An arginine on a helix of the MIT domain-containing protein from Xylariaceae marks the site considered here. Although its tip is charged, its long side chain offers a surface for nonpolar groups, and two aliphatic residues of the starting nanobody rest against it. Nothing here has been measured: all structures and effects on binding are computed predictions.

Target sequence: MPLSSKATLSMALAKARTAVQLDQAKYHDGARRYYDEVVVLLERVIARASKENDIKKLQTIQQSYKDRIQEIDELLAKA

Starting nanobody: QVQLVESGGGSVQAGGSLRLSCAASGNASSLYRMGWFRQGPGKEREGVASIRIIIGLTYYTDSVKGRFTISQDNAKNTIYLQMNSLKPEDTAMYFCAGDETDIYGGLLRPGGLYWGRGTQVTVSS

Predicted starting complex, target first:
């Protein structure tokens, strides 16, 4: 059985907390992997959402993690 | 445009605590980072703490690590600075700042920032 939207969101938030902890410690490869999982889980929640305001809020949150993934990729390319 | 309004300043004895707030209004969603600067008597303005909005990455100047905590409430477009174990050296005008640029981590740099008017923090011996 697939996870509910609430359970999927809860998992995404837990992974986001881990990603930020790794990012804060400058373990960028690990952080990037967790951020990517957050993006994927949020896409599933967005796909099931019916209210336009909820979709917009989720997309804004998801975009912030996508932006950080891009920043990490740029950091690693310059290293 | 973005407007920043600080609150929570005041006078306290050494060892005390204060919590500053900074509410962002206008096009607040354009900010990638927010933070705090301070300017003590006869000193240059210095960065204190910063936070990457939504994600929550934080940075602190060395003299406040372990004593100050920056946090955010994105529903209210507000950041906070919890200041514990205050010292007379922390006496300063504290300014909230906002940054629309997409830069790598660290404290905010002066230049191109939105600024609040400041709130005074005074720590007596």
């Amino acid at each position: 059985m697939p996870l509910s939207s609430k359970a999927t969101l809860s998992m995404a938030l837990a992974k986001a907390r881990t990603a930020v902890q790794l990012d804060q410690a400058k373990y960028h490869d690990g952080a990037r992997r967790y951020y990517d999982e957050v993006v994927v889980l949020l896409e599933r929640v967005i796909a099931r959402a019916s209210k336009e305001n909820d979709i917009k809020k989720l997309q804004t949150i998801q975009q912030s993690y996508k932006d950080r993934i891009q920043e990490i990729d740029e950091l690693l390319a310059k290293a | 445009q973005v407007q920043l309004v600080e609150s929570g300043g005041g006078s306290v004895q050494a060892g005390g605590s204060l919590r500053l707030s900074c509410a962002a209004s206008g096009n607040a969603s354009s900010l990638y980072r927010m933070g705090w600067f301070r300017q003590g008597p006869g000193k240059e303005r210095e960065g204190v703490a910063s936070i990457r909005i939504i994600i929550g990455l934080t940075y602190y100047t060395d003299s406040v690590k372990g004593r100050f905590t920056i946090s955010q409430d994105n529903a209210k477009n507000t950041i906070y600075l919890q200041m514990n174990s205050l010292k007379p050296e922390d006496t300063a005008m504290y300014f909230c700042a906002g940054d629309e640029t997409d830069i790598y981590g660290g404290l905010l740099r002066p230049g191109g920032l939105y600024w609040g008017r400041g709130t005074q923090v005074t720590v007596s011996s």

Numbering runs sequentially along each chain and follows no antibody scheme. The arginine is target Arg68. In the binder's CDR2 loop, Ile55 and Leu57 lie against it, while Ile54 touches target Ser64, Arg52 forms a salt bridge with target Glu71, and Thr58 makes a backbone hydrogen bond to target Gln24. CDR3 adds Tyr104. Every replacement is made in the binder, on the current lead, which at first is this starting design.

## Candidate 1: three loops

In Tyr32→Trp/Leu57→Phe/Tyr104→Thr, the original Tyr32 of CDR1 grazes target Asp67, Leu57 lies against target Asp23, Gln24 and Arg68, and Tyr104 covers target Glu71 and Leu75. The candidate underperforms in silico and is set aside. It cannot be placed reliably on the target, and no single replacement can be blamed.

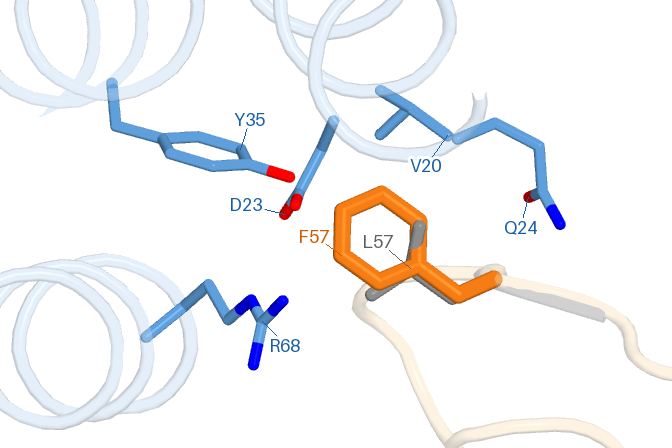
Leu57→Phe near target Val20, Asp23, Gln24, Tyr35 and Arg68, with the old side chain gray, the new one orange and target residues blue. Here and below, any dashes link polar atoms that lie close in one sampled model; the description keeps to bonds found in a majority of the models.

## Candidate 2: positions 56 and 102

Gly56→Tyr/Asp102→Glu alters a CDR2 glycine that brushes target Gln24 and a CDR3 aspartate that brushes target Glu71. The predicted effect is negative, and the current lead stays. The binding geometry is uncertain, though losing glycine may restrict the turn that CDR2 can make.

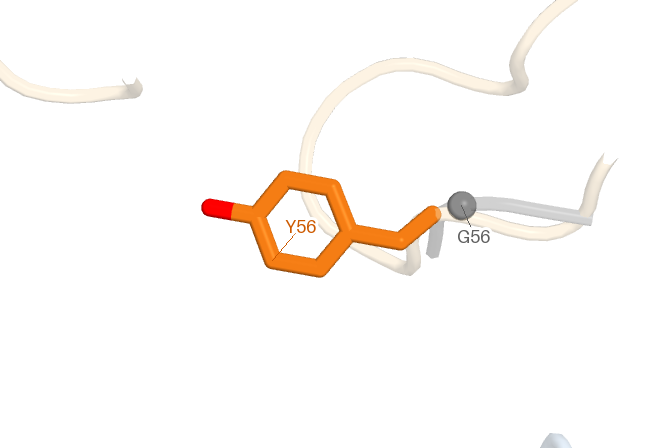
Gly56→Tyr, with no target residue close enough to draw.

## Candidate 3: positions 103 and 111

Ile103→Tyr/Gly111→Leu enlarges two CDR3 residues that have no lasting contact with the target. This candidate is expected to be a weaker binder and is dropped. No dependable complex emerges, so contacts do not explain the loss.

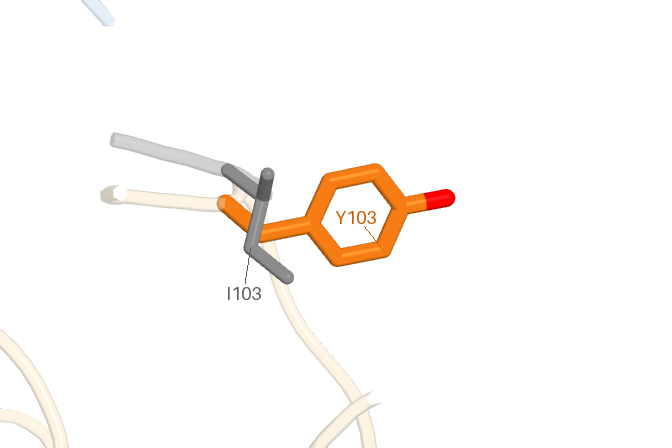
Ile103→Tyr overlaid on the earlier pose, with no target residue in drawing range.

## Candidate 4: positions 32, 52 and 104

Tyr32→Arg/Arg52→Asp/Tyr104→Met replaces the tyrosine near target Asp67, the arginine paired with target Glu71, and the tyrosine over target Glu71 and Leu75. The modelled interface deteriorates, so the starting design remains the current lead. The new arrangement is unresolved. Aspartate at 52 could repel the glutamate that arginine attracts, but the other replacements may also contribute.

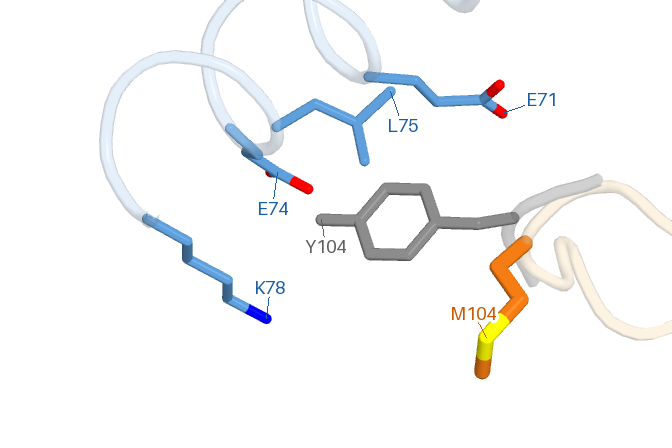
Tyr104→Met overlaid on the earlier pose beside target Glu71, Glu74, Leu75 and Lys78.

## Candidate 5: position 108

Leu108→Met changes a CDR3 residue with no persistent target partner. The predicted effect is about neutral, and leucine is kept. Methionine finds no partner either, which suggests that a similar nonpolar side chain matters little here.

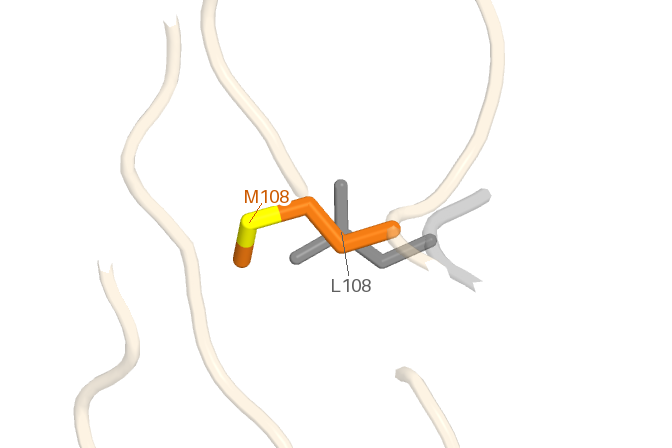
Leu108→Met, with no target residue near enough to show.

## Candidate 6: positions 32, 104 and 113

Tyr32→Leu/Tyr104→Pro/Leu113→Ala removes the ring that grazes target Asp67 and the ring over target Glu71 and Leu75, and shortens a CDR3 leucine with no steady contact. The modelled interface improves, and this candidate becomes the current lead.

Pro104 still touches Glu71 but gives up Leu75, while Leu32 and Ala113 have no lasting partners. Binder Thr58, itself unchanged, gains a further hydrogen bond to target Gln24. Smaller side chains may let CDR2 settle more favorably, although the credit belongs to the set as a whole.

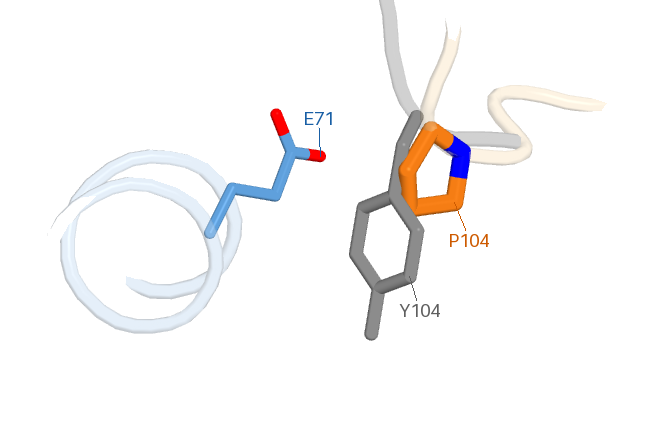
Tyr104→Pro beside target Glu71, with the old binder overlaid on the new pose.

## Candidate 7: position 57

Leu57→Phe now comes alone, replacing the leucine seated against target Asp23, Gln24 and Arg68. The predicted effect is strongly negative, and leucine stays. No trustworthy placement remains. Both side chains are hydrophobic, so shape is the likely problem: a broad, rigid ring may not fit where a branched chain does. The same replacement may have hurt candidate 1.

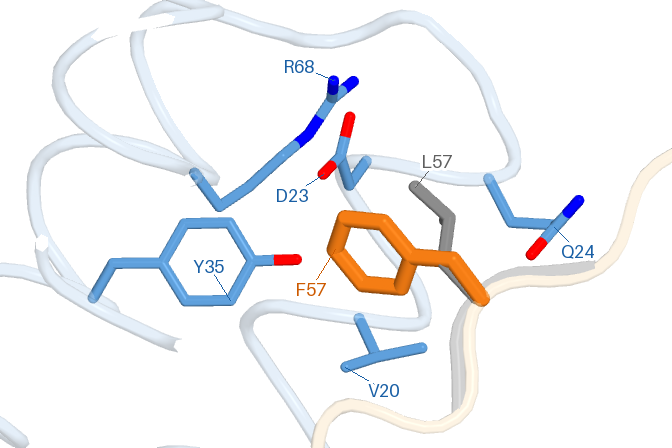
Leu57→Phe overlaid on the earlier pose among target Val20, Asp23, Gln24, Tyr35 and Arg68.

## Candidate 8: positions 55 and 57

Ile55→Phe/Leu57→Ser changes both residues resting on target Arg68. Ile55 also meets target Ser64 and Tyr65, and Leu57 meets target Asp23 and Gln24. The candidate underperforms badly in silico and is discarded. With no reliable complex to inspect, one can only infer that the ring crowds one position or that serine leaves the other underfilled.

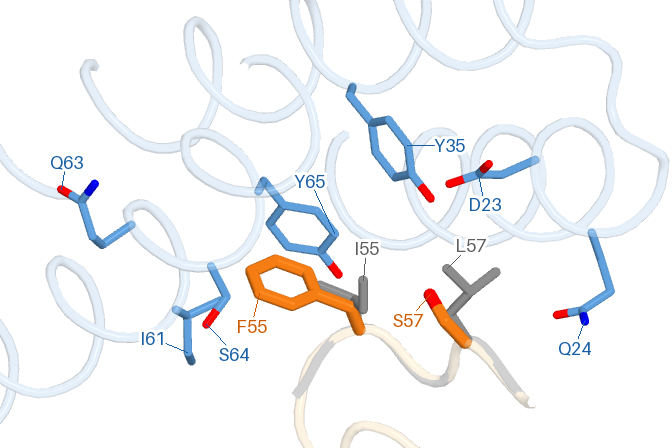
Ile55→Phe/Leu57→Ser overlaid near target Asp23, Gln24, Tyr35, Ile61, Ser64 and Tyr65.

## Candidate 9: positions 54 and 57

In Ile54→Thr/Leu57→Phe, the outgoing isoleucine touches target Ile61 and Ser64, and the leucine touches target Asp23, Gln24 and Arg68. A much weaker binder is expected, so the current lead stands. The model cannot settle on a binding mode. Since Phe57 is damaging alone, this result says little about threonine at 54.

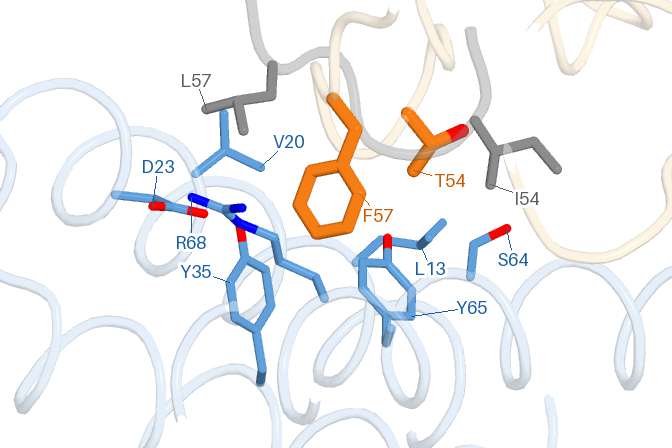
Ile54→Thr/Leu57→Phe with target residues including Val20, Asp23, Ser64, Tyr65 and Arg68.

## Candidate 10: positions 104 and 108

Pro104→Gly/Leu108→Phe replaces the proline against target Glu71 and a leucine with no steady contact. The candidate outperforms the current lead in silico, and both replacements are carried forward.

Gly104 makes a backbone hydrogen bond to Glu71, whereas Phe108 has no lasting target partner. Unlike proline, glycine has a backbone NH to donate and can adopt many conformations. Either property could help, but so could an indirect effect of Phe108 on the loop.

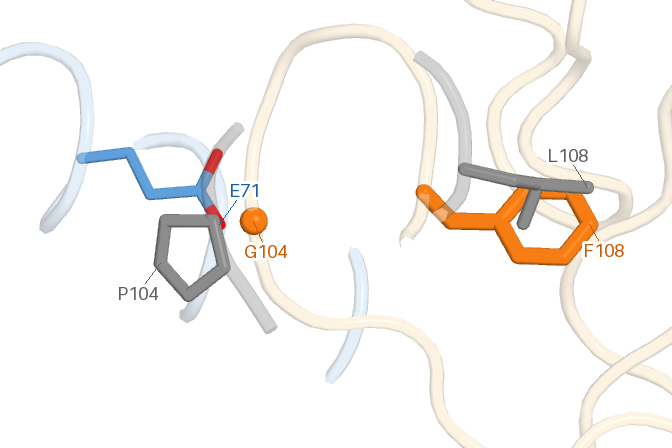
Pro104→Gly/Leu108→Phe, shown with target Glu71.

## Candidate 11: positions 52, 54 and 104

Arg52→Tyr/Ile54→Leu/Gly104→Gln changes both residues bonded to target Glu71, along with the isoleucine that now lies across target Thr60, Ile61 and Ser64. The modelled interface deteriorates sharply, and nothing is kept. The new contacts are uncertain. Tyrosine removes a positive charge close to target Arg68 but also forfeits the salt bridge, which is one possible cause among several.

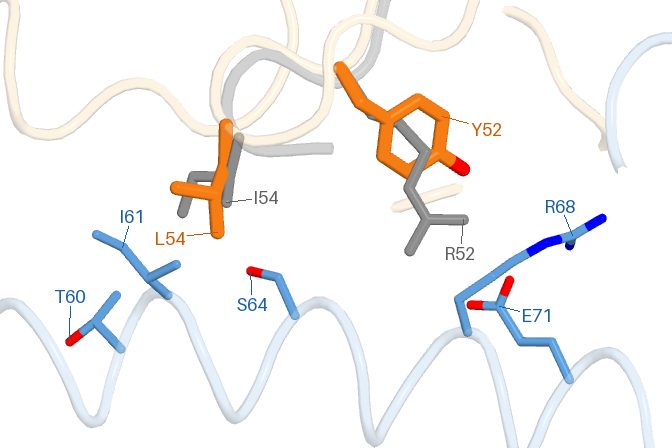
Arg52→Tyr/Ile54→Leu overlaid near target Thr60, Ile61, Ser64, Arg68 and Glu71.

## Candidate 12: positions 54 and 55

Ile54→Tyr/Ile55→Ser replaces neighbors that together cover a helical stretch of the target: Thr60, Ile61, Ser64, Tyr65 and Arg68. The candidate is expected to be a far weaker binder and is left behind. It has no well-defined placement. Plausibly, a large ring next to a small polar group cannot reproduce the compact surface of two isoleucines.

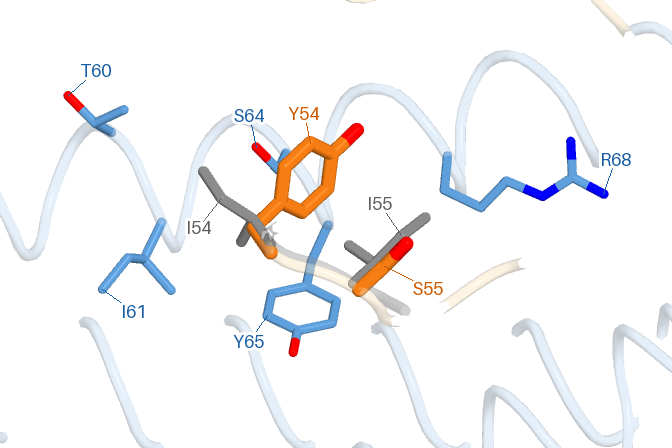
Ile54→Tyr/Ile55→Ser overlaid near target Thr60, Ile61, Ser64, Tyr65 and Arg68.

## Candidate 13: hydroxyl groups at 52, 54 and 104

Arg52→Tyr/Ile54→Ser/Gly104→Tyr replaces the two partners of target Glu71 and the isoleucine on target Thr60, Ile61 and Ser64. In silico it underperforms by a wide margin, leaving the current lead in place. No convincing complex is predicted. Losing the salt bridge and losing nonpolar packing are both reasonable explanations, and neither can be separated from the change at 104.

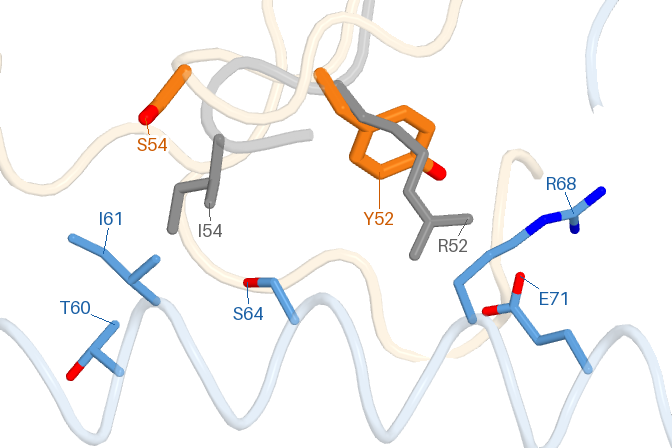
Arg52→Tyr/Ile54→Ser overlaid near target Thr60, Ile61, Ser64, Arg68 and Glu71.

## Candidate 14: position 102

Asp102→Glu lengthens a CDR3 side chain that, in the current lead, hydrogen bonds to target Ser64. The predicted effect is large and negative, so aspartate is retained.

The binder adopts a different pose, in which Glu102 lies against target Ile61 and Tyr65 and hydrogen bonds to Tyr65. Because the charge is unchanged, the extra methylene group probably disturbs the geometry. A residue can gain contacts while the whole design fares worse.

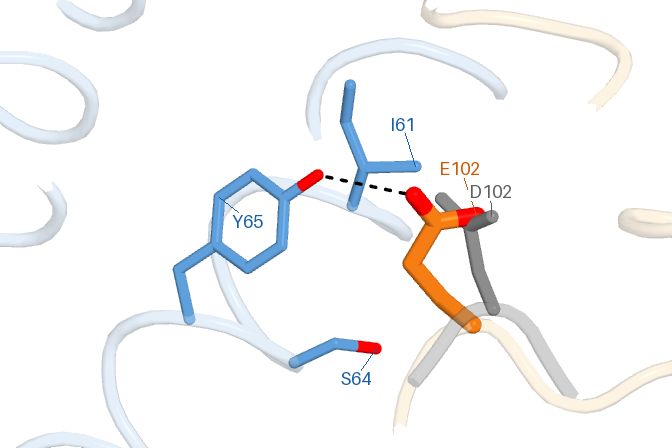
Asp102→Glu near target Ile61, Ser64 and Tyr65, with the old binder overlaid on the new pose.

## Candidate 15: position 103

Ile103→Pro replaces a CDR3 residue that only skims target Glu71. The candidate is expected to be a stronger binder and becomes the current lead.

Pro103 has no steady target contact, and the backbone hydrogen bond from binder Gly104 to Glu71 disappears, so the contacts do not explain the gain. Proline may restrain the loop in a useful shape.

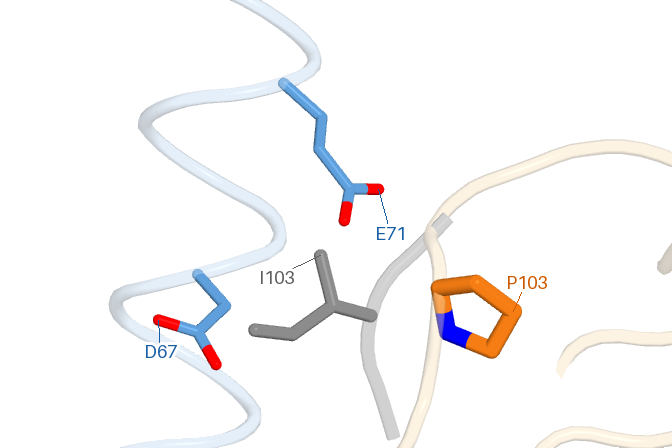
Ile103→Pro, shown with target Asp67 and Glu71.

## Candidate 16: positions 54 and 59

Ile54→Asn/Tyr59→Ser replaces the isoleucine on target Thr60, Ile61 and Ser64 and a CDR2 tyrosine in marginal contact with target Arg68. The modelled interface deteriorates greatly, and neither replacement is adopted.

Asn54 hydrogen bonds to Ser64 but loses the packing, and Ser59 has no lasting contact. The polar bond probably fails to repay the lost nonpolar fit, although removing Tyr59 may also matter.

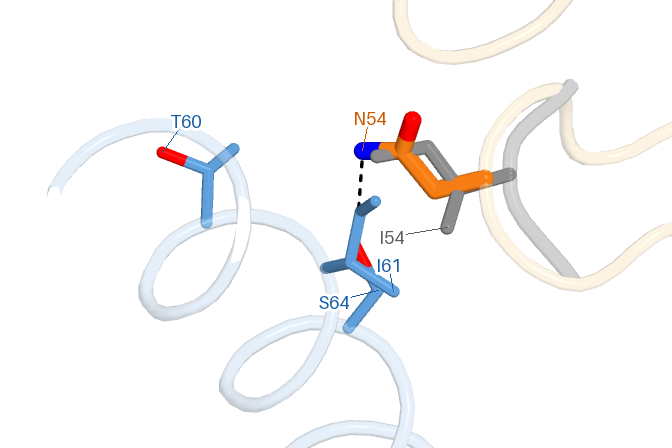
Ile54→Asn beside target Thr60, Ile61 and Ser64.

## What the target asks of a binder

Candidate 15 is the best design overall. It carries Tyr32→Leu/Ile103→Pro/Tyr104→Gly/Leu108→Phe/Leu113→Ala, far outperforms the starting nanobody in silico, and has a confidently predicted interface.

Final sequence: QVQLVESGGGSVQAGGSLRLSCAASGNASSLLRMGWFRQGPGKEREGVASIRIIIGLTYYTDSVKGRFTISQDNAKNTIYLQMNSLKPEDTAMYFCAGDETDPGGGLFRPGGAYWGRGTQVTVSS

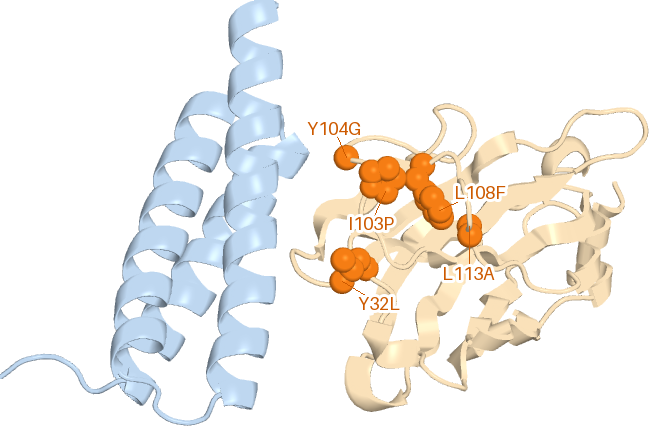
The final complex, with the target pale blue, the binder pale orange and side chains that differ from the start as orange spheres.

The predictions favor keeping CDR2, which carries the interface. Binder Ile54 covers target Thr60, Ile61 and Ser64; Ile55 covers target Ser64, Tyr65 and Arg68; and Leu57 covers target Val20, Asp23, Gln24 and Arg68. Polar contacts flank these branched aliphatic residues: binder Thr58 hydrogen bonds to target Gln24, and Arg52 pairs with target Glu71 despite the nearby like charge of Arg68.

The predicted gains arise outside CDR2, mostly in CDR3. Proline at 103 helps on its own, while proline and then glycine at 104 appear within favorable combinations. The predictions most clearly disfavor phenylalanine at 57 and glutamate at 102, each tested alone. On the less direct evidence of combined replacements, they also favor keeping the positive charge at 52 and avoiding aromatic or polar side chains at 54, 55 and 57.